Designing an antibody against a DUF2958 domain-containing protein

The target is a DUF2958 domain-containing protein: MQLITDEIRRQLPPLYTTENTSDPVAWVKYFTPDSSWTWYAAEFDGQDTFFGLVQGLEEELGYFSLAELQQARGPSGLPIERDLHFQPTPLSQLRQRIRT

The starting antibody Fv, with heavy (HC) and light (LC) chains each numbered sequentially: VH: EVQLQESGPSLVKPSQTLSLTCSVTGDSIRRSNSSWIRKFPGNKLEYMGYISLRGRTFYHPSLKSRISITRDTSKNQYYLQLNSVTTEDTATYYCASNMQRVWGAGTTVTVSS VL: DIVLTQSPATLSVTPGDSVSLSCRASQSVGFFLHWYQQKSHESPRLLIKYASASLSGIPSRFSGSGSGTDFTLSINSVETEDFGMYFCQQSAAAPRTFGGGTKLEIK

Folding the sequences together gives this model.
């Protein structure tokens, strides 16, 4: 599965576009199919670096790498996938999506 | 290019409060979590805690009663306070950002009478 | 707390040797295991993220493998600049923890 497509490149604004926005929109969701980690991307530099929200053990804003996600494998050897059904969503609405 | 620099006293007496500042240049502390890590004599590393943009903190359970991590976004700095220090708090203190991809140079703090 | 046990504690090698450093977790951390290098008088440097993901600016002679509880950092053809401490760190369970380190030194 491709993590980045031409459509996603068009949707994701450049880095720092949302730096003055109180509630940035996530356009893309990546996830581990064999664990509970999720990456929501709000900005992309066109090459490798995303800005967004990472939900795993803790919830963190920051930068993460396309190349790192493409290389990572979960506990059962499964690659990270892109959620094909994800709709653009403000980051504030995603904070409560932690497994219960 | 993002740079972090720790500053504060190199010597603190037992029972006092250790206060350190992390100054960040090249990016806003509004865009990533900021954390503190320390290295004891003998090369043991301890993740002390972090503060997020929205003020949420996580502290190592062994430090929770004594630690405070705060920030001032207008100065692009974050701060560590550690109360009631003992000689066992002697360590090199690092601030780190961007999920520990960027580290400050570290500052060595000795707790001694 | 998840305990990370690194072995060997010290590894003495000649430049040009290929080496493997071990990190074993007391319970599964999935792929949330990261490797750092720390040379004398320097801050830690992230080498490998998510057990095996290569990072920009890190020499290709460094590679990581493993998942769950058993992890390996490999250095193919050690160079003189590689001597120093190597730490693993897990981010799967709170509190985040580091291994005790492996010292890579010249034979």
């Amino acid at each position: 599965m491709q993590l980045i497509t031409d459509e996603i490149r068009r949707q994701l604004p450049p880095l720092y576009t949302t730096e003055n926005t109180s509630d940035p929109v996530a356009w893309v969701k990546y996830f581990t199919p064999d664990s509970s980690w999720t990456w929501y991307a709000a900005e992309f530099d066109g090459q490798d670096t995303f800005f967004g929200l990472v939900q795993g053990l803790e919830e963190e804003l920051g930068y993460f790498s396309l190349a790192e996600l493409q290389q990572a494998r979960g506990p059962s050897g499964l690659p990270i996938e892109r959620d094909l059904h994800f709709q653009p969503t403000p980051l504030s609405q995603l904070r409560q999506r932690i497994r219960t | 290019e993002v740079q972090l620099q720790e500053s504060g006293p190199s010597l603190v007496k037992p029972s006092q409060t250790l206060s350190l500042t992390c100054s960040v240049t090249g990016d806003s502390i509004r865009r990533s979590n900021s954390s503190w890590i320390r290295k004891f004599p003998g090369n043991k590393l301890e993740y002390m805690g972090y503060i997020s943009l929205r003020g949420r903190t996580f502290y190592h359970p062994s430090l929770k009663s004594r630690i405070s991590i705060t920030r001032d976004t207008s100065k692009n700095q974050y701060y560590l306070q550690l109360n009631s220090v003992t000689t066992e708090d002697t360590a090199t203190y690092y601030c780190a950002s961007n999920m520990q991809r960027v580290w400050g140079a570290g500052t060595t703090v000795t707790v001694s009478s | 707390d998840i305990v990370l046990t690194q072995s060997p504690a010290t590894l003495s090698v000649t430049p040009g040797d290929s080496v493997s450093l071990s990190c074993r977790a007391s319970q599964s951390v999935g792929f949330f295991l990261h490797w750092y290098q720390q040379k004398s008088h320097e801050s830690p440097r992230l080498l490998i993220k998510y057990a095996s993901a290569s990072l920009s600016g890190i020499p290709s002679r460094f590679s990581g493998s493993g998942s769950g509880t058993d992890f390996t950092l490999s250095i193919n053809s050690v160079e003189t600049e590689d001597f120093g401490m190597y730490f693993c760190q897990q981010s799967a369970a709170a509190p985040r923890t580091f291994g005790g380190g492996t010292k890579l030194e010249i034979k």

All structures and binding changes here are computational predictions, not laboratory observations.

Q: Does HC R31Y help or harm binding?

A: It harms predicted binding greatly. In CDR-H1, the arginine forms a salt bridge with target E43, hydrogen-bonds to target Y63 and lies against target Y16, F51 and Y63. Tyrosine cannot supply the positive charge, which may explain the loss, but this candidate cannot be placed reliably enough to tell. The starting design remains the parent sequence.

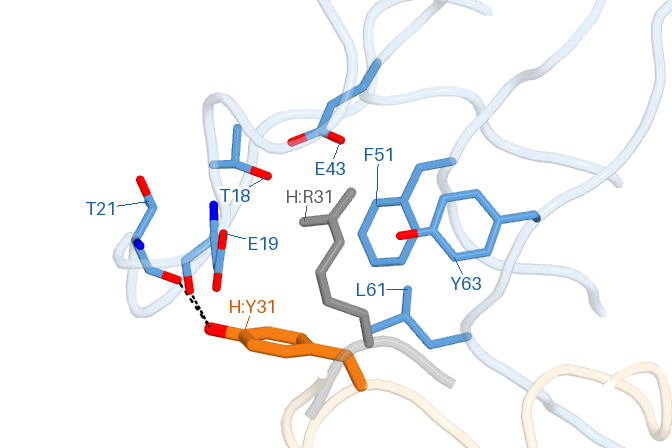
HC R31Y near target E43, F51 and Y63, with the old side chain gray, the new one orange and target residues blue. In every panel, a dashed line is a polar contact in that particular model; the text counts only contacts that most of the models share.

Q: Does LC S54R reduce affinity for the target?

A: No, predicted affinity seems steady. This CDR-L2 serine hydrogen-bonds to target Q71 through both backbone and side chain. Arginine keeps only the backbone bond, and LC K49 and Y50 lose their packing against target E68, apparently at little net cost. Serine stays.

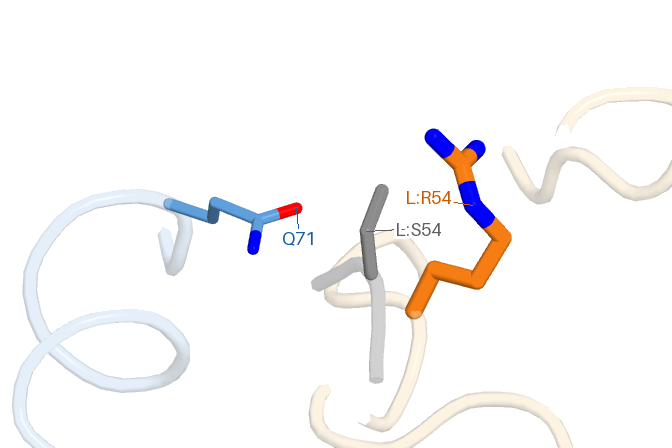
LC S54R beside target Q71.

Q: Is the LC A53I candidate worse at binding than the parent sequence?

A: Yes, it is predicted to be worse. The CDR-L2 alanine rests against target E68, while isoleucine also reaches target Q71 and A72. However, LC S54 loses its backbone bond to target Q71, and LC K49 and Y50 come away from target E68. The branched side chain probably crowds its neighbors off this helix, and it is not kept.

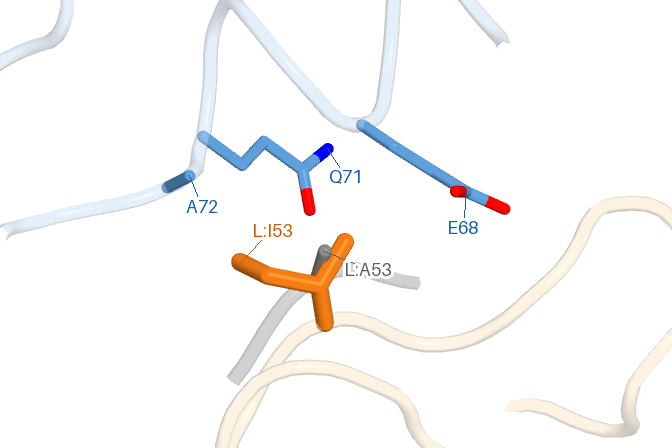
LC A53I with target E68, Q71 and A72.

Q: Plainly put, does LC S91H help or harm?

A: Neither, really, in the prediction. The CDR-L3 serine only grazes target W37 and L57. Histidine packs against target W37 and hydrogen-bonds to target E58, yet these added contacts bring no clear benefit. The parent sequence is unchanged.

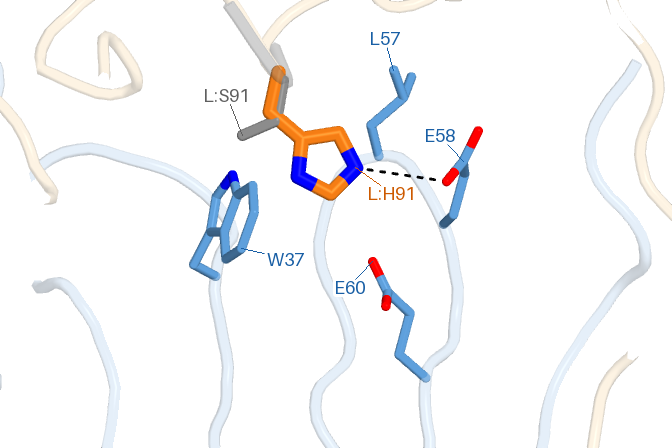
LC S91H among target W37, L57 and E58.

Q: Does LC G30I lower affinity?

A: Yes, computed affinity seems to fall sharply. The CDR-L1 glycine makes only glancing contact with target P75, and the isoleucine candidate has no dependable bound structure. A greasy side chain that branches close to the backbone may suit this loop poorly, though no contacts can confirm that. Glycine stays.

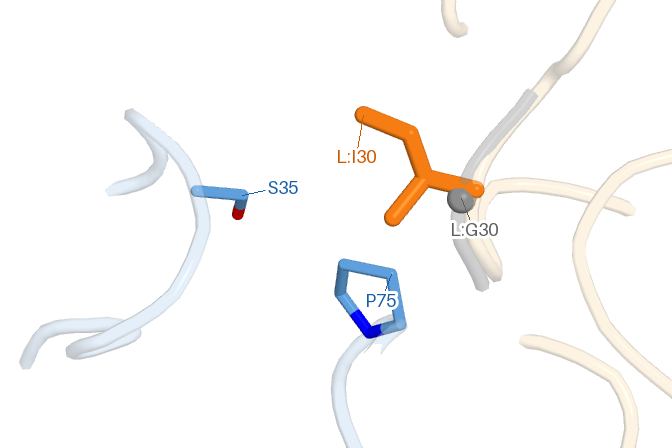
LC G30I near target S35 and P75.

Q: Does the HC D27N candidate bind less well than the parent sequence?

A: No, they are predicted to be comparable. The CDR-H1 aspartate hydrogen-bonds to target Y63 and packs against it, whereas asparagine hardly reaches it. This suggests that neither the charge nor that bond contributes much. The mutation is not carried forward.

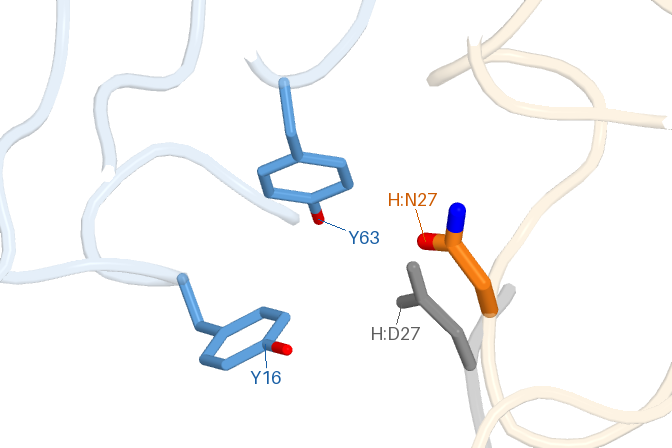
HC D27N with target Y16 and Y63.

Q: Is LC G30Y a help or a harm to binding?

A: A harm, according to the prediction. Where glycine just brushes target P75, tyrosine leaves the binding arrangement uncertain. Its ring may be hard to accommodate, but it costs less than the smaller isoleucine, so size alone is unlikely to be the explanation. Glycine again stays.

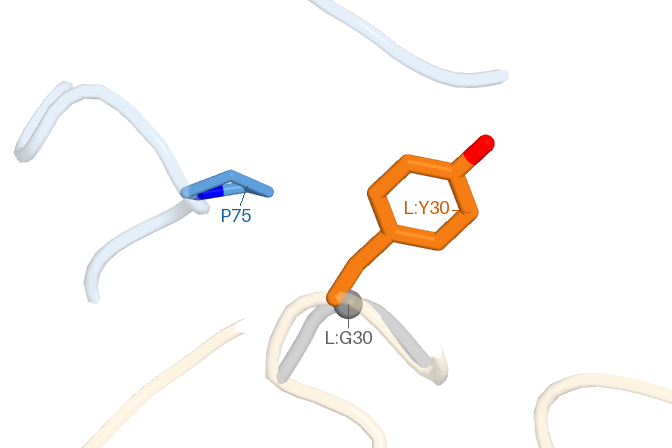
LC G30Y beside target P75.

Q: Does LC S54Y weaken affinity?

A: No, modelled affinity seems to hold. Tyrosine trades the serine's side-chain hydrogen bond for packing against target Q71 and retains the backbone bond. Together with the arginine result, this suggests that the side chain matters little here. The parent sequence keeps serine.

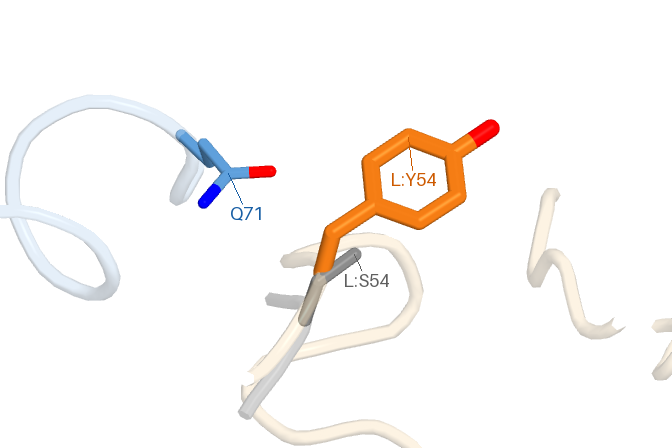
LC S54Y beside target Q71.

Q: Is the HC L53F candidate a poorer binder than the parent sequence?

A: No, it is predicted to be better. In CDR-H2, leucine touches only target L61, while phenylalanine spreads across target L53, E59, E60 and L61. The broad ring probably covers more nonpolar surface on these strands. Next door, HC R54 trades packing against target R95 for a hydrogen bond to the backbone of target L91. This candidate becomes the parent sequence.

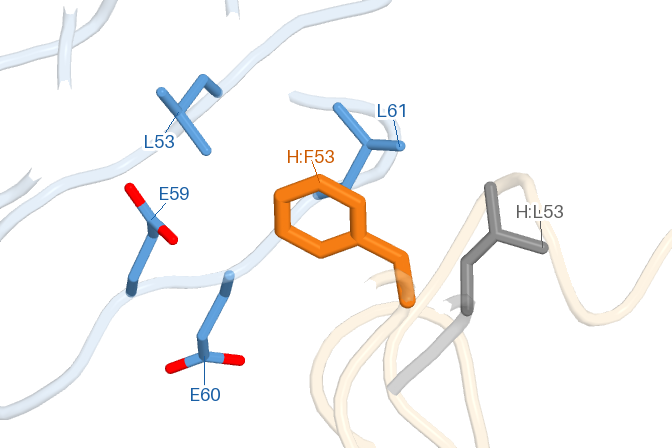
HC L53F with target L53, E59, E60 and L61.

Q: Does LC S91D help binding or harm it?

A: It helps, by the computation. Aspartate settles against target W37, which serine scarcely reached. Elsewhere, LC F32 gains contact with target S35, and HC R54 returns from target L91 to R95. Histidine also reached target W37 without benefit, so that contact alone does not explain the gain. LC S91D joins the parent sequence.

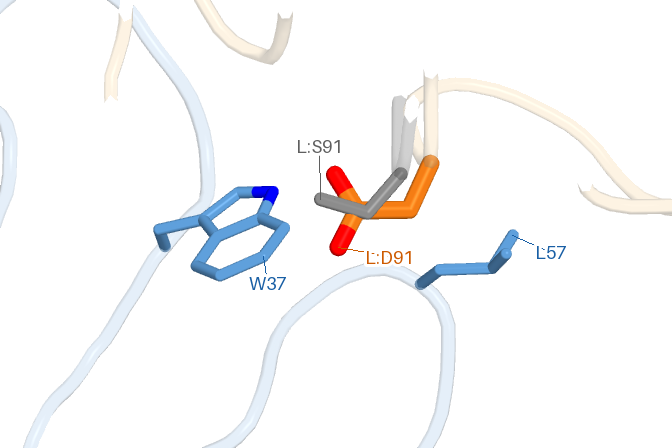
LC S91D near target W37 and L57.

Q: Does HC M99F reduce affinity?

A: No, predicted affinity seems to increase. The CDR-H3 methionine lies against target V54, E60 and G62, and phenylalanine keeps the V54 and E60 contacts. Target E60 changes partners, gaining hydrogen bonds from HC Y50 and the HC F53 backbone while losing its salt bridge to LC R96. LC Y50 also loses its bond to target W39. The rigid ring may fill this space better than flexible methionine, and it is carried forward.

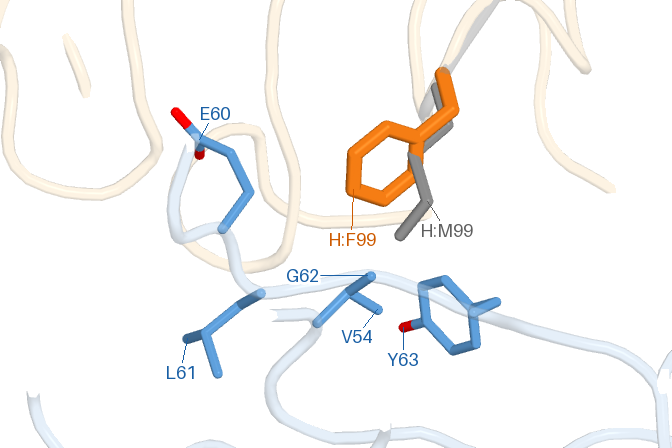
HC M99F with target V54, E60 and G62.

Q: Is the LC G30D candidate worse at binding than the parent sequence?

A: No, the two are comparable as modelled. Unlike glycine, aspartate hydrogen-bonds to target S35 and makes real contact with target P75. HC F99 touches more of the target strand, but the HC Y50 and F53 bonds to target E60 disappear. Gains and losses may cancel, and the mutation is not adopted here.

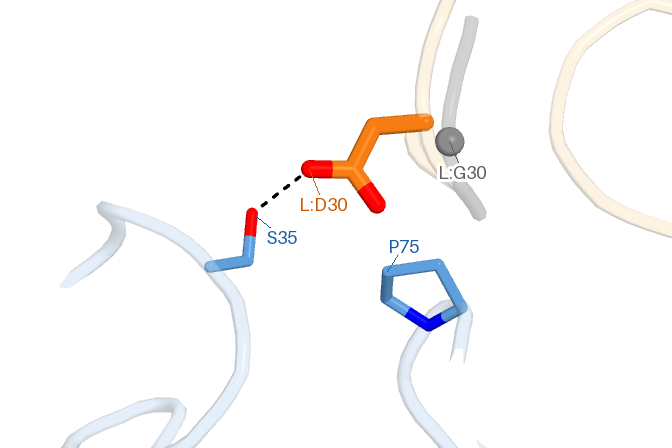
LC G30D near target S35 and P75.

Q: What does HC F99A do to binding, help or harm?

A: It does great harm in the prediction. Alanine loses the ring's contacts with target V54 and E60 and touches target Y63 instead, while HC Y50 lets go of target E60. A methyl group probably cannot fill the space that methionine or phenylalanine occupies. Phenylalanine stays.

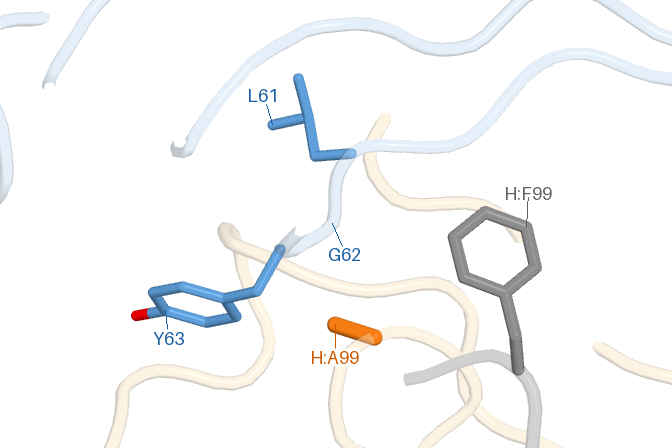
HC F99A near target L61, G62 and Y63, with the old binder laid onto the new pose.

Q: Does LC F32Y cost any affinity?

A: No, computed affinity seems level. The CDR-L1 phenylalanine sits against target S35 and W37. Tyrosine preserves this and adds hydrogen bonds to target S35 and the backbone of target S36 and W37. A hydroxyl must give up water to make such bonds, which may offset their value. The parent sequence is unchanged.

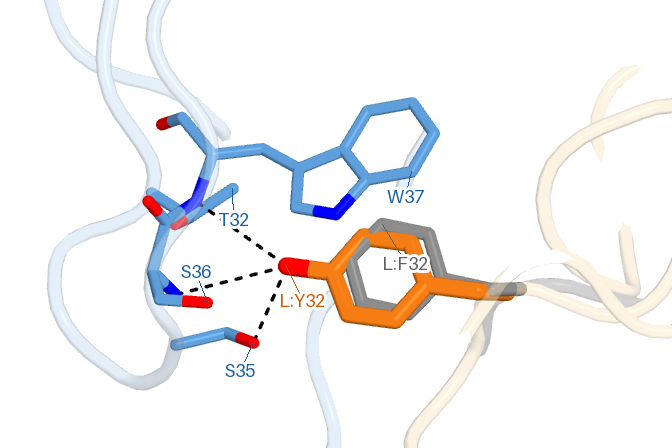
LC F32Y with target S35, S36 and W37.

Q: Is a candidate combining LC G30D, F31L and A94S worse at binding than the parent sequence?

A: No, it is expected to bind better. In CDR-L1, LC D30 hydrogen-bonds to target S35 and packs against target S35 and P75. LC L31 keeps the former ring's contacts with target R73 and G74 but gives up target T32 and A72. In CDR-L3, LC S94, like alanine before it, only skims the surface near target L57.

LC Y50 also gains contact with target W37 and recovers its bond to target W39, while the HC Y50 and F53 bonds to target E60 are lost. LC G30D alone made little difference, and the others are untested singly, so no one mutation can take the credit. All three enter the parent sequence.

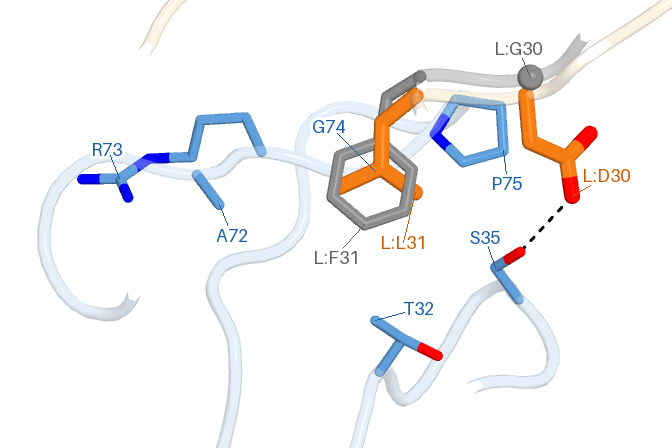
LC F31L and G30D with target S35, R73, G74 and P75.

Q: Does LC F32L help or harm?

A: It harms predicted binding. Leucine still meets target W37 but loses the ring's contact with target S35. LC L31 also slips off target G74, and LC Y50 off target W37. A flat aromatic ring probably fits beside the tryptophan and supports its neighbors better, so phenylalanine stays.

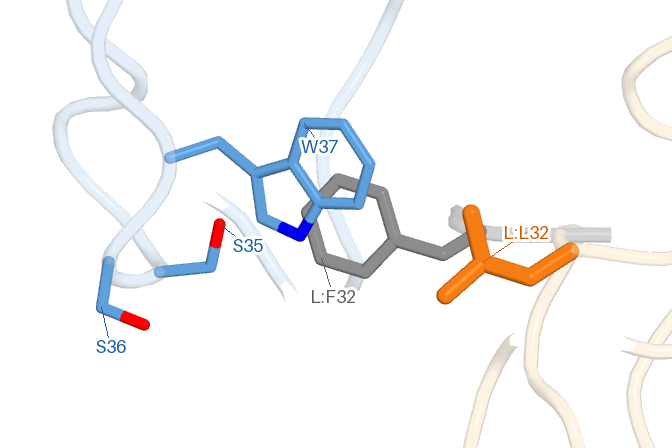
LC F32L with target S35, S36 and W37.

Q: Does LC R96Y diminish affinity?

A: Yes, modelled affinity seems to drop steeply. The CDR-L3 arginine forms salt bridges with target E58 and E60 and leans on target L57, whereas tyrosine hardly meets target E58. HC Y50 also loses target E58, and HC N98 loses target Y63. Leaving the acidic patch without its positive partner is the likely cause. Arginine is retained.

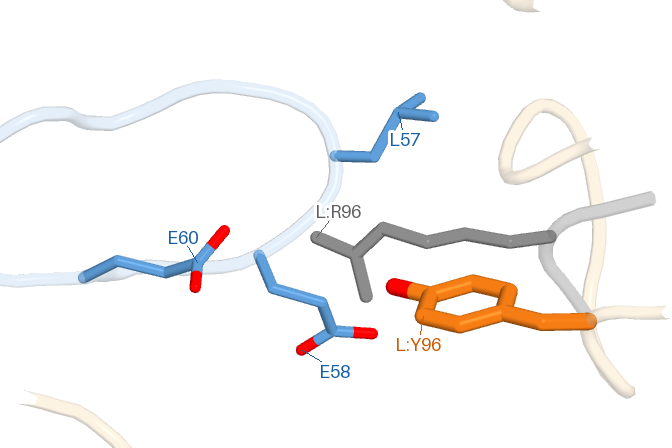
LC R96Y among target L57, E58 and E60.

Q: Made on the current parent sequence, does LC F32Y give a worse binder?

A: No, predicted binding is again comparable. Tyrosine keeps the ring's packing and once more bonds to target S35 and the backbone of target S36 and W37. Set beside the leucine result, this suggests that the ring matters and the hydroxyl is optional. Phenylalanine stays.

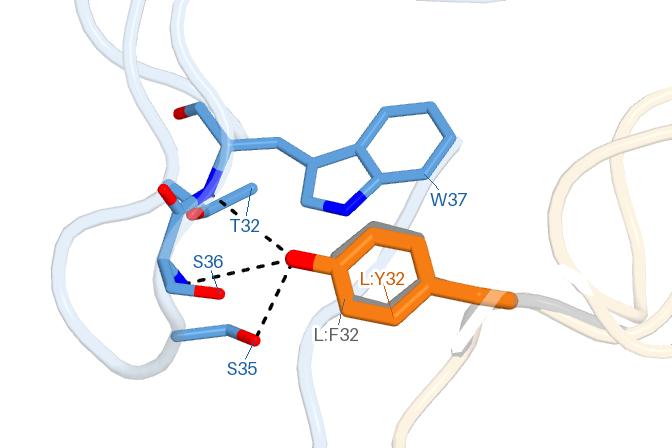
LC F32Y near target T32, S35, S36 and W37.

The best design overall carries HC L53F and M99F with LC G30D, F31L, S91D and A94S. Its interface is modelled with confidence, and it is predicted to bind far better than the starting design.

Its sequence is: VH: EVQLQESGPSLVKPSQTLSLTCSVTGDSIRRSNSSWIRKFPGNKLEYMGYISFRGRTFYHPSLKSRISITRDTSKNQYYLQLNSVTTEDTATYYCASNFQRVWGAGTTVTVSS VL: DIVLTQSPATLSVTPGDSVSLSCRASQSVDLFLHWYQQKSHESPRLLIKYASASLSGIPSRFSGSGSGTDFTLSINSVETEDFGMYFCQQDAASPRTFGGGTKLEIK

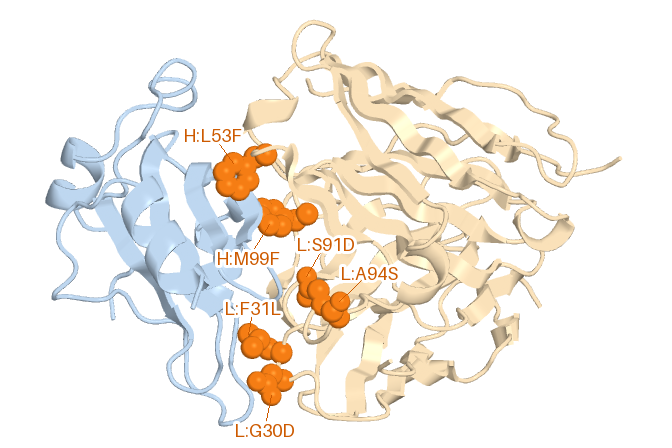
The whole final complex, with the target pale blue, the binder pale orange and side chains that differ from the start as orange spheres.

So what does this target want? The predictions favor arginines facing its acidic residues: HC R31 at target E43, and LC R96 at target E58 and E60. They favor phenylalanine at HC 53 and HC 99, over the strands bearing target L53, V54, E60 and L61, and an aromatic ring at LC 32 against target S35 and W37. Aspartate is preferred at LC 91 for unclear reasons, and LC D30, L31 and S94 are favored as a group. LC 54 accepts varied side chains, and HC 27 tolerates losing its charge.

The predictions argue against swapping either arginine for tyrosine, shrinking HC 99 or LC 32, enlarging LC A53 to isoleucine, or putting a bulky hydrophobic residue at LC 30. They also give little reward for extra hydrogen bonds alone.